Interviewer: What is the target?

Designer: A nuclear transport factor 2 family protein from Niveispirillum.

Interviewer: The target sequence is MEISAIEKLCITQECTNLINLYSALNDAGEYDRLVGLFTEDGTFARPSRPDDILTGRETILQAFQARPPRKTVHVVSNIMVTIESGIAAKARSIITLYSAAPESQIAASPIMVGHFTDEIVKQGGTWLFASRRGMIDFQYGG

The starting minibinder, of 63 residues, is GKLMTKEEIEKLIEEMRESLSKDPKKAKAYAKYIEEQYKAGRLTKEDYIELYEVILQFAKQEI

The two are predicted to dock like this:
């Protein structure tokens, strides 16, 4: 059964919302909600350690909670969604990280640029990351 | 509070760089210390930012 054009648009938008929400929750430090964007057994690989696979919400949560406090803005761009079925999709996106001291209005050098490769599934009417793997591409500045 | 001197700031920067290169997990403790010193009036905003940027350098890979 082919996926209708309207259904394709809905799937694409749901995956896009998920990807953007991840970055918003990360910047807000709302890590309990952030790991809820993954399936129960979902995997995450930090862009700094793309081969170190973290499995399950608790393990992923601990990794985010271990980070030092920072003021961050993650800018998501170039989201490309590939629909596999009515319940499965893949995505690739660019992530650019601006960081600053909490009291600063000037971003610290360097600006980090990387990408995410995602596997996204629909469970119980909700689209969730089954896998999110990051990779650092380069930095701007020193 | 009495402001830290330039010499004290430079010494703390050197200490933080050495300590964090050996044990990055200390970043949270340094962040807390810097925030406490700033709120206590012992750091100018410029010195607060300079100290915090040491932490950011060691955390930059955490995208």
């Amino acid at each position: 059964m082919e996926i209708s054009a309207i259904e394709k648009l809905c799937i694409t938008q749901e995956c896009t919302n998920l990807i953007n929400l991840y970055s918003a929750l990360n910047d807000a430090g709302e890590y309990d909600r952030l790991v809820g964007l993954f399936t129960e057994d979902g995997t995450f690989a930090r862009p700094s350690r793309p081969d170190d696979i973290l499995t399950g919400r608790e393990t992923i949560l601990q990794a985010f909670q271990a980070r030092p406090p920072r003021k961050t803005v993650h800018v998501v761009s170039n989201i490309m969604v590939t629909i596999e079925s009515g319940i499965a999709a893949k995505a690739r996106s660019i992530i650019t990280l601006y960081s600053a001291a909490p009291e600063s209005q000037i971003a610290a050098s360097p600006i980090m640029v990387g990408h995410f490769t995602d596997e996204i599934v629909k469970q119980g009417g909700t689209w969730l990351f089954a896998s999110r793997r990051g990779m650092i591409d380069f930095q701007y500045g020193g | 509070g009495k402001l830290m001197t330039k010499e004290e700031i430079e010494k703390l920067i050197e200490e933080m760089r050495e300590s964090l290169s050996k044990d990055p997990k200390k970043a949270k403790a340094y962040a807390k210390y810097i925030e406490e010193q700033y709120k206590a009036g012992r750091l100018t905003k410029e010195d607060y930012i300079e100290l915090y940027e040491v932490i950011l350098q060691f955390a930059k890979q955490e995208i």

Where is the site?

Designer: It spans the target's proline-rich loops around Pro47, Pro68, Pro102 and Pro110, and strand residues including Ile95, Leu97 and Met112. The binder faces it with its second and third helices and its tail. Every structure and binding effect described here is computed, not measured.

Interviewer: The first step makes Y48F, Y52M and K60I. How does it fare?

Designer: It ranks higher than the start and becomes the incumbent. Binder Phe48 keeps the contact with target Glu103 and adds Pro102. Met52 stays against that proline but loses the tyrosine's hydrogen bond to the target's Pro69 backbone. Ile60 replaces a charged side chain beside target Pro110. Nonpolar groups plausibly suit these proline rings, though no single edit can take the credit.

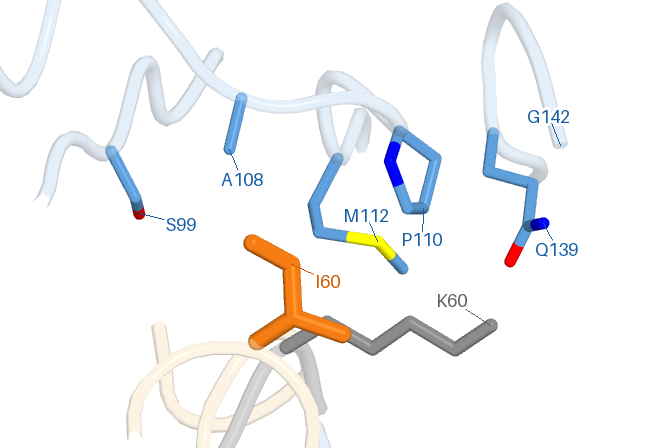
K60I near target Ala108, Pro110 and Met112, with the old side chain gray, the new one orange and target residues blue. Dashes in these pictures mark polar contacts in a single prediction; the discussion ignores those that don't recur across predictions.

Interviewer: What about I49L, E53D and I60L?

Designer: That variant ranks far lower and cannot be placed reliably on the target. In the incumbent, Ile49 rests against target Glu103 and Ser104, Ile60 meets Pro110, and Glu53 only grazes the surface. The edits are chemically mild, so shape may matter, but the contacts offer no explanation.

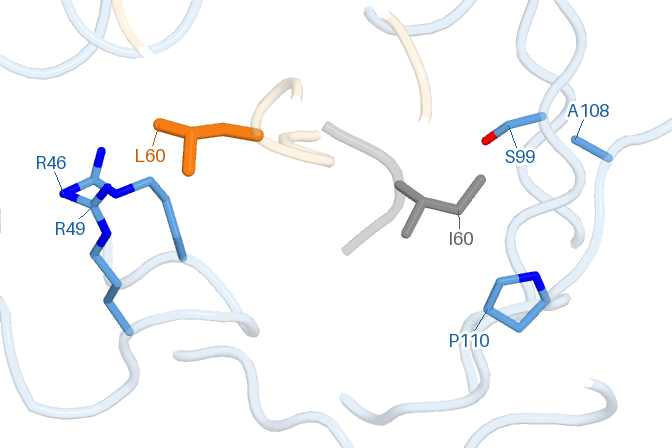
I60L, overlaid on the earlier design's pose, near target Ser99, Ala108 and Pro110.

Interviewer: And M52V, E53N and I63Q?

Designer: They are strongly disfavored by the calculation, with no dependable binding arrangement. The binder's Ile63 normally sits in a hydrophobic pocket formed by target Pro47, Ile95, Leu97 and Met112, where a polar amide probably fits poorly. Valine at binder position 52 may also fall short of target Pro102.

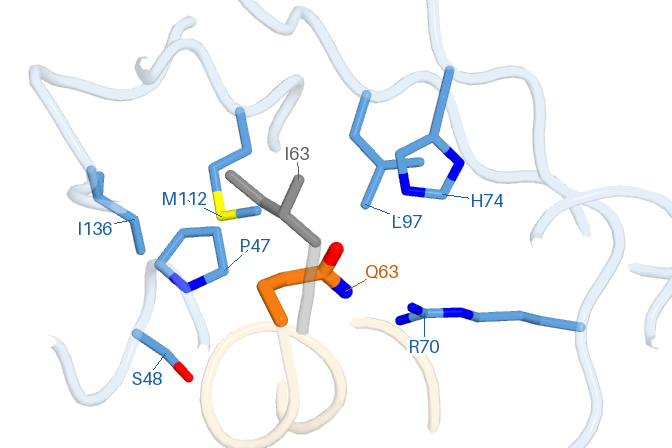
I63Q among target Pro47, Leu97 and Met112.

Interviewer: What happens with K45Y, I60W and Q61F?

Designer: The result is a much poorer predicted binder, its placement uncertain. Aromatic rings replace side chains that lie against target Glu103, Pro110, and Met112 with Ile136, respectively. The added bulk may be hard to accommodate.

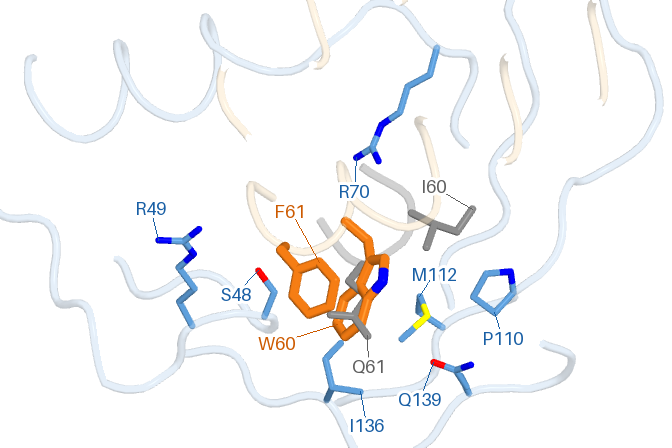
I60W and Q61F near target Pro110, Met112 and Ile136.

Interviewer: How do A27V, Q57L, Q61Y and I63T compare?

Designer: Together they are predicted to weaken binding greatly. Binder Val27 still meets target Pro68, but Leu57 cannot make glutamine's hydrogen bond to the target's Ser109 backbone. Tyr61 trades target Ile136 for Pro110. Thr63 gains hydrogen bonds with target Ser48 while losing Ile95, so the new polar contacts apparently do not make up for the losses.

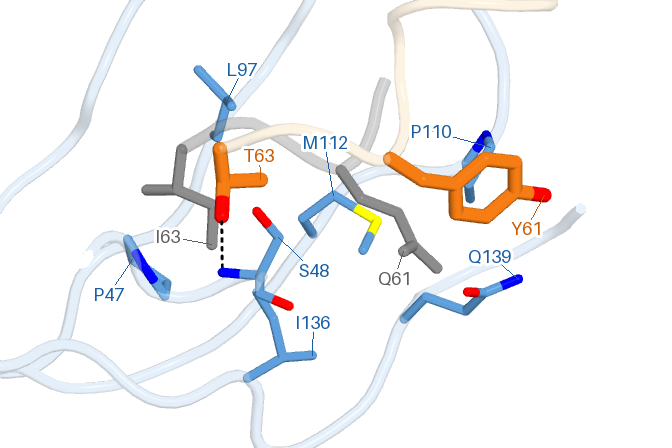
I63T and Q61Y near target Ser48, Leu97, Pro110 and Met112.

Interviewer: Suppose I63T comes with K28I and E53N instead?

Designer: That is predicted to be very damaging. Binder Thr63 bonds to target Ser48 and keeps only Leu97 of the former pocket contacts. Ile28 touches target Ala66 and Pro68 but lacks lysine's hydrogen bond to the Gln65 backbone, and Asn53 remains peripheral. The loosened tail and the missing bond are both plausible causes.

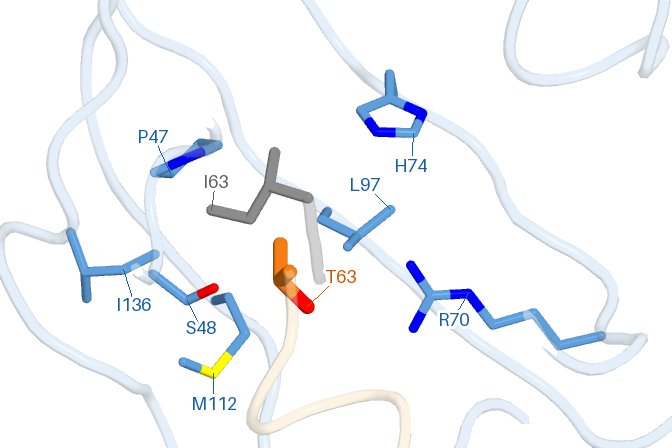
I63T near target Pro47, Ser48 and Leu97.

Interviewer: Where do E35P, F48Q, A59V and I63V land?

Designer: Far below the incumbent. Binder Val63 keeps the pocket contacts, though not the backbone bond to target Arg67, and Val59 makes the same contacts as alanine. Gln48, however, loses target Pro102 and hardly reaches Glu103. Pro35 has no lasting contact and may distort the binder's second helix, so the trouble could lie outside the pocket.

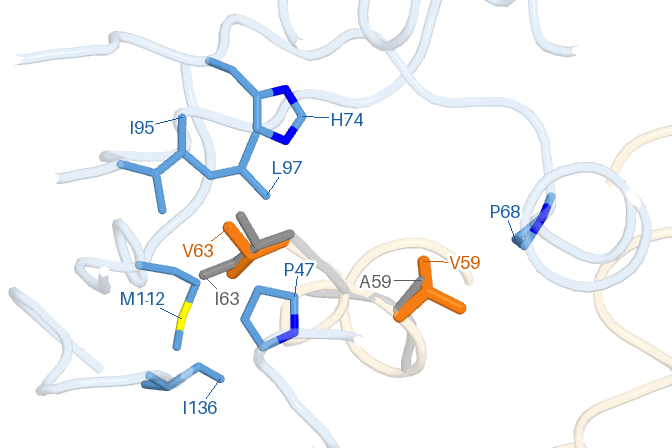
I63V and A59V near target Pro68, Ile95, Leu97 and Met112.

Interviewer: What do K28A, Y38R, E53N and E62D do?

Designer: They make a far poorer predicted binder. Arg38 forms a salt bridge with target Glu103, and Asp62 forms one with target Arg46 while losing the backbone bond to Arg70. Binder Ala28 gives up lysine's hold on target Gln65, Ala66 and Arg67, Asn53 scarcely engages, and Ile63 slips off target Ile95. Those losses may outweigh the new charge pairs.

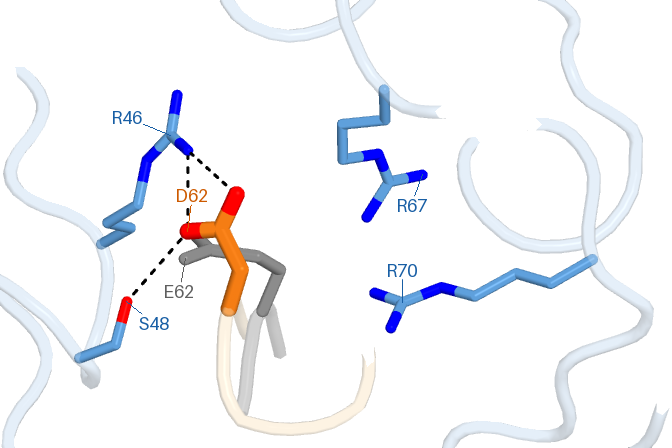
E62D near target Arg46, Ser48, Arg67 and Arg70.

Interviewer: Take A27P, F48W and I63H. What is the outcome?

Designer: The calculation heavily disfavors them and settles on no trustworthy complex. Proline could disturb the binder helix where Ala27 meets target Pro68, and tryptophan could crowd target Pro102 and Glu103. Histidine brings a polar ring to the hydrophobic pocket. Any of these might be responsible.

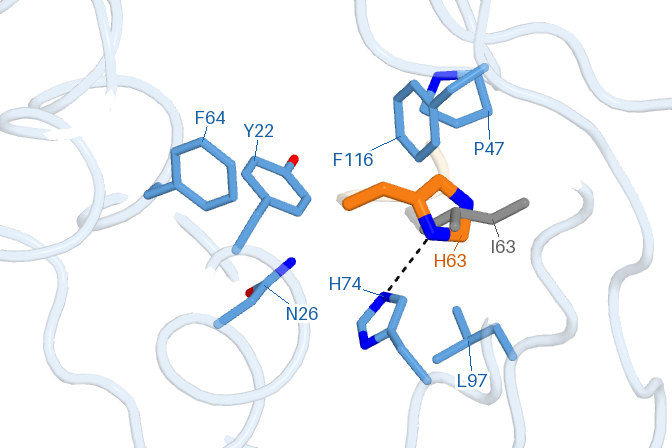
I63H near target Asn26, Pro47, His74 and Leu97.

Interviewer: What of A27G, I60M and E62R?

Designer: This step ranks much lower, and its docking is unresolved. Glycine removes the methyl group beside target Pro68, and methionine puts a more flexible chain by Pro110. E62R reverses a charge next to target Arg67 and Arg70, which makes repulsion a reasonable suspect.

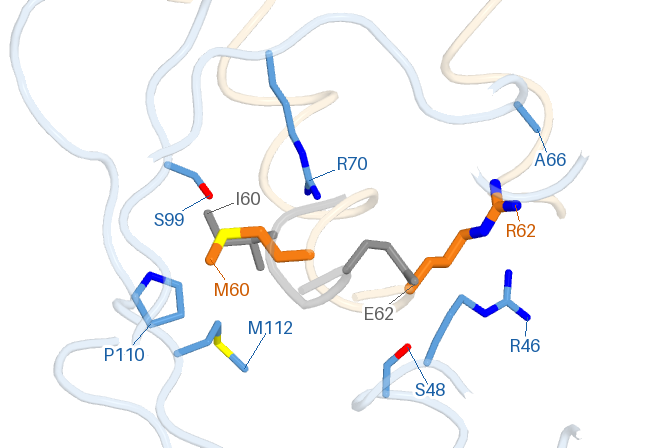
E62R and I60M near target Arg46, Arg70 and Pro110.

Interviewer: How does the design respond to G1S, A31G, Y38R and E62D?

Designer: The combination is predicted to be advantageous and becomes the incumbent. Binder Arg38 turns tyrosine's simple contact with target Glu103 into a salt bridge. Asp62 keeps the hydrogen bonds to target Ser48 and Arg70. Gly31 eases away from target Pro69 while binder Glu35 and Met52 close in on it, and Ser1 stays off the interface.

Y38R and E62D also appeared in the unfavorable step with K28A and E53N, which points to one or both of those latter edits as the problem there.

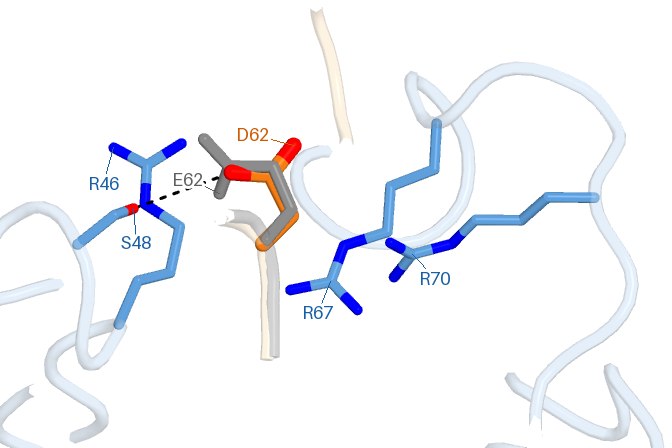
E62D beside target Arg46, Ser48, Arg67 and Arg70.

Interviewer: From there, what about K28Q, M52E and I63L?

Designer: They are predicted to be severely damaging, and no convincing arrangement emerges. Binder Met52 now covers target Pro69, Ala101 and Pro102, a nonpolar patch where a carboxylate is probably costly. Gln28 may not reproduce lysine's bond to target Gln65. Leu63 remains hydrophobic but branches differently, and its own effect cannot be separated out.

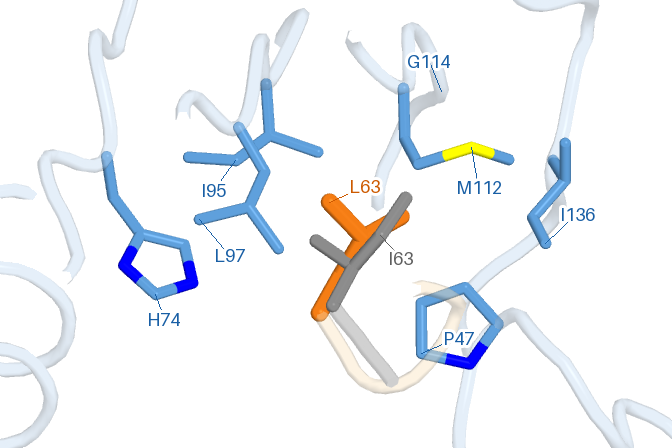
I63L among target Pro47, His74, Ile95, Leu97 and Met112.

Interviewer: And M52W, Q61T and I63Y?

Designer: That design ranks far lower. Binder Trp52 meets the same target residues as methionine, but Thr61 leaves target Met112 and Ile136, and Tyr63 retains only Pro47 and Leu97. Binder Gln57 also loses its bond to target Ser109. The pattern suggests a displaced tail, perhaps because tyrosine is too large for the pocket.

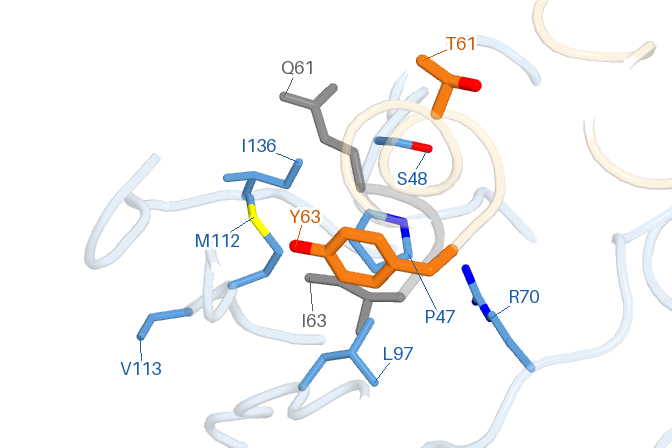
I63Y and Q61T near target Pro47, Leu97, Met112 and Ile136.

Interviewer: What comes of E35F, R38Y and F48P?

Designer: Predicted binding weakens sharply, and the binder's position becomes doubtful. Tyr38 cannot form the salt bridge with target Glu103, although earlier designs dock well with tyrosine there. Proline at binder position 48 seems a likelier culprit, removing the ring against target Pro102 and straining the binder's third helix. The effect of Phe35 near target Pro69 is unknown.

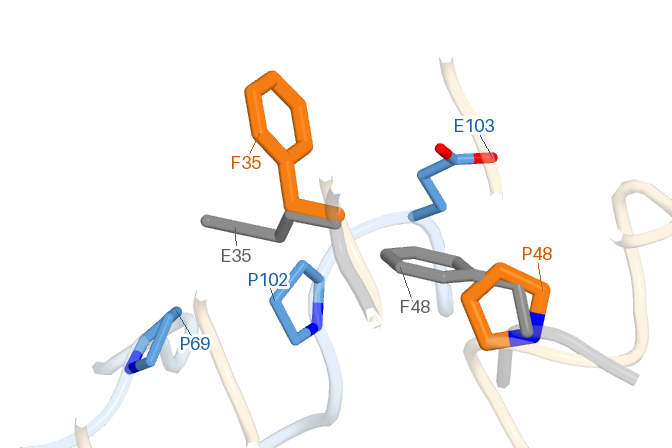
E35F and F48P, overlaid on the earlier design's pose, near target Pro69, Pro102 and Glu103.

Interviewer: How about Q57F, I60L and D62N?

Designer: They are markedly disfavored by the calculation. Binder Phe57 loses the hydrogen bond to target Ser109, and Leu60 keeps Pro110 but lets go of Ser99 and Ala108. Neutral Asn62 bonds to target Arg49 in place of Ser48 and Arg70. Though unedited, binder Ile63 loses target Pro47, which suggests that it relies on its neighbors for positioning.

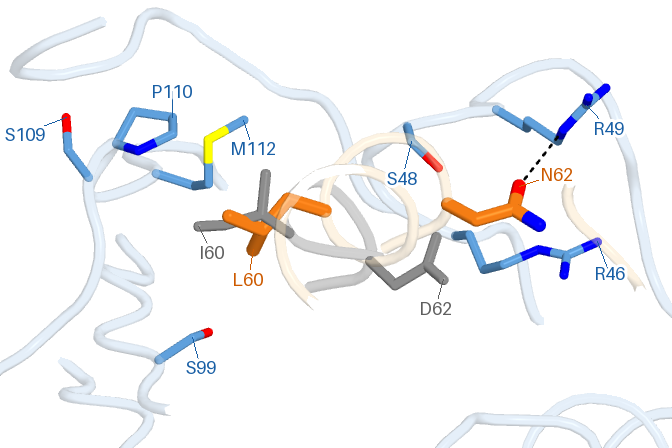
I60L and D62N near target Ser48, Arg49, Ser99 and Pro110.

Interviewer: What is the effect of M16I and E35M?

Designer: The pair is predicted to strengthen binding and is carried forward. Binder Met35 keeps the contact with target Pro69 and extends to Pro102, replacing a charge with a flexible nonpolar chain that plausibly suits both rings. Binder Lys28 also regains target Arg67. Ile16 lies away from the target, though it could contribute through the binder's own fold.

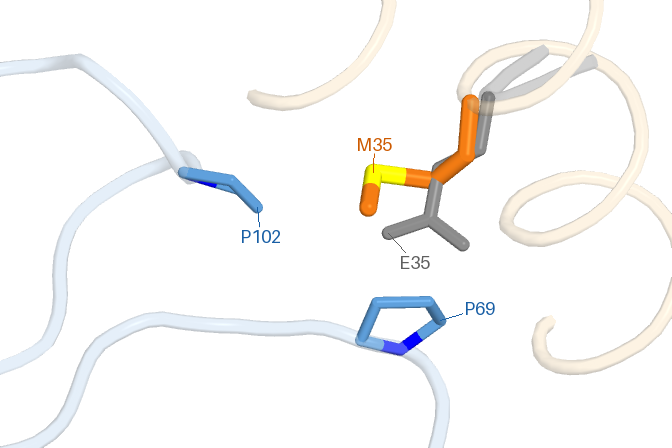
E35M beside target Pro69 and Pro102.

Interviewer: Which design is best overall?

Designer: That last one, which ranks far higher than the start and has a confidently predicted interface. It carries G1S, M16I, A31G, E35M, Y38R, Y48F, Y52M, K60I and E62D.

Its sequence is SKLMTKEEIEKLIEEIRESLSKDPKKAKAYGKYIMEQRKAGRLTKEDFIELMEVILQFAIQDI

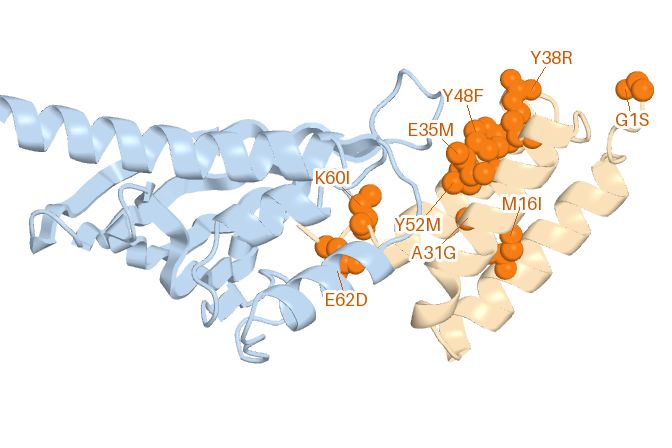
The final complex, with the target pale blue, the binder pale orange and side chains that differ from the start as orange spheres.

Interviewer: So what does this target want from a binder?

Designer: The predictions favor nonpolar cover for its prolines: binder Met35, Phe48 and Met52 around target Pro69 and Pro102, Ala27, Ile55 and Ala59 at Pro68, and Ile60 at Pro110. They favor isoleucine at binder position 63, in the pocket of target Pro47, Ile95, Leu97 and Met112, with binder Gln61 against the target's Met112 and Ile136.

Polar groups do best with specific partners: binder Lys28 and Gln57 with the backbones of target Gln65 and Ser109, Arg38 with target Glu103, and an acidic residue at binder position 62 bonding to target Ser48 near the arginines.

The calculations discourage designs that replace binder Ile63, put proline in the contacting helices, crowd the tail with aromatic rings or remove those polar anchors. Changes to binder Glu53 also appear only in lower-ranked designs, for reasons its slight contacts do not explain. Since every step combines edits, each preference for a single residue remains an inference.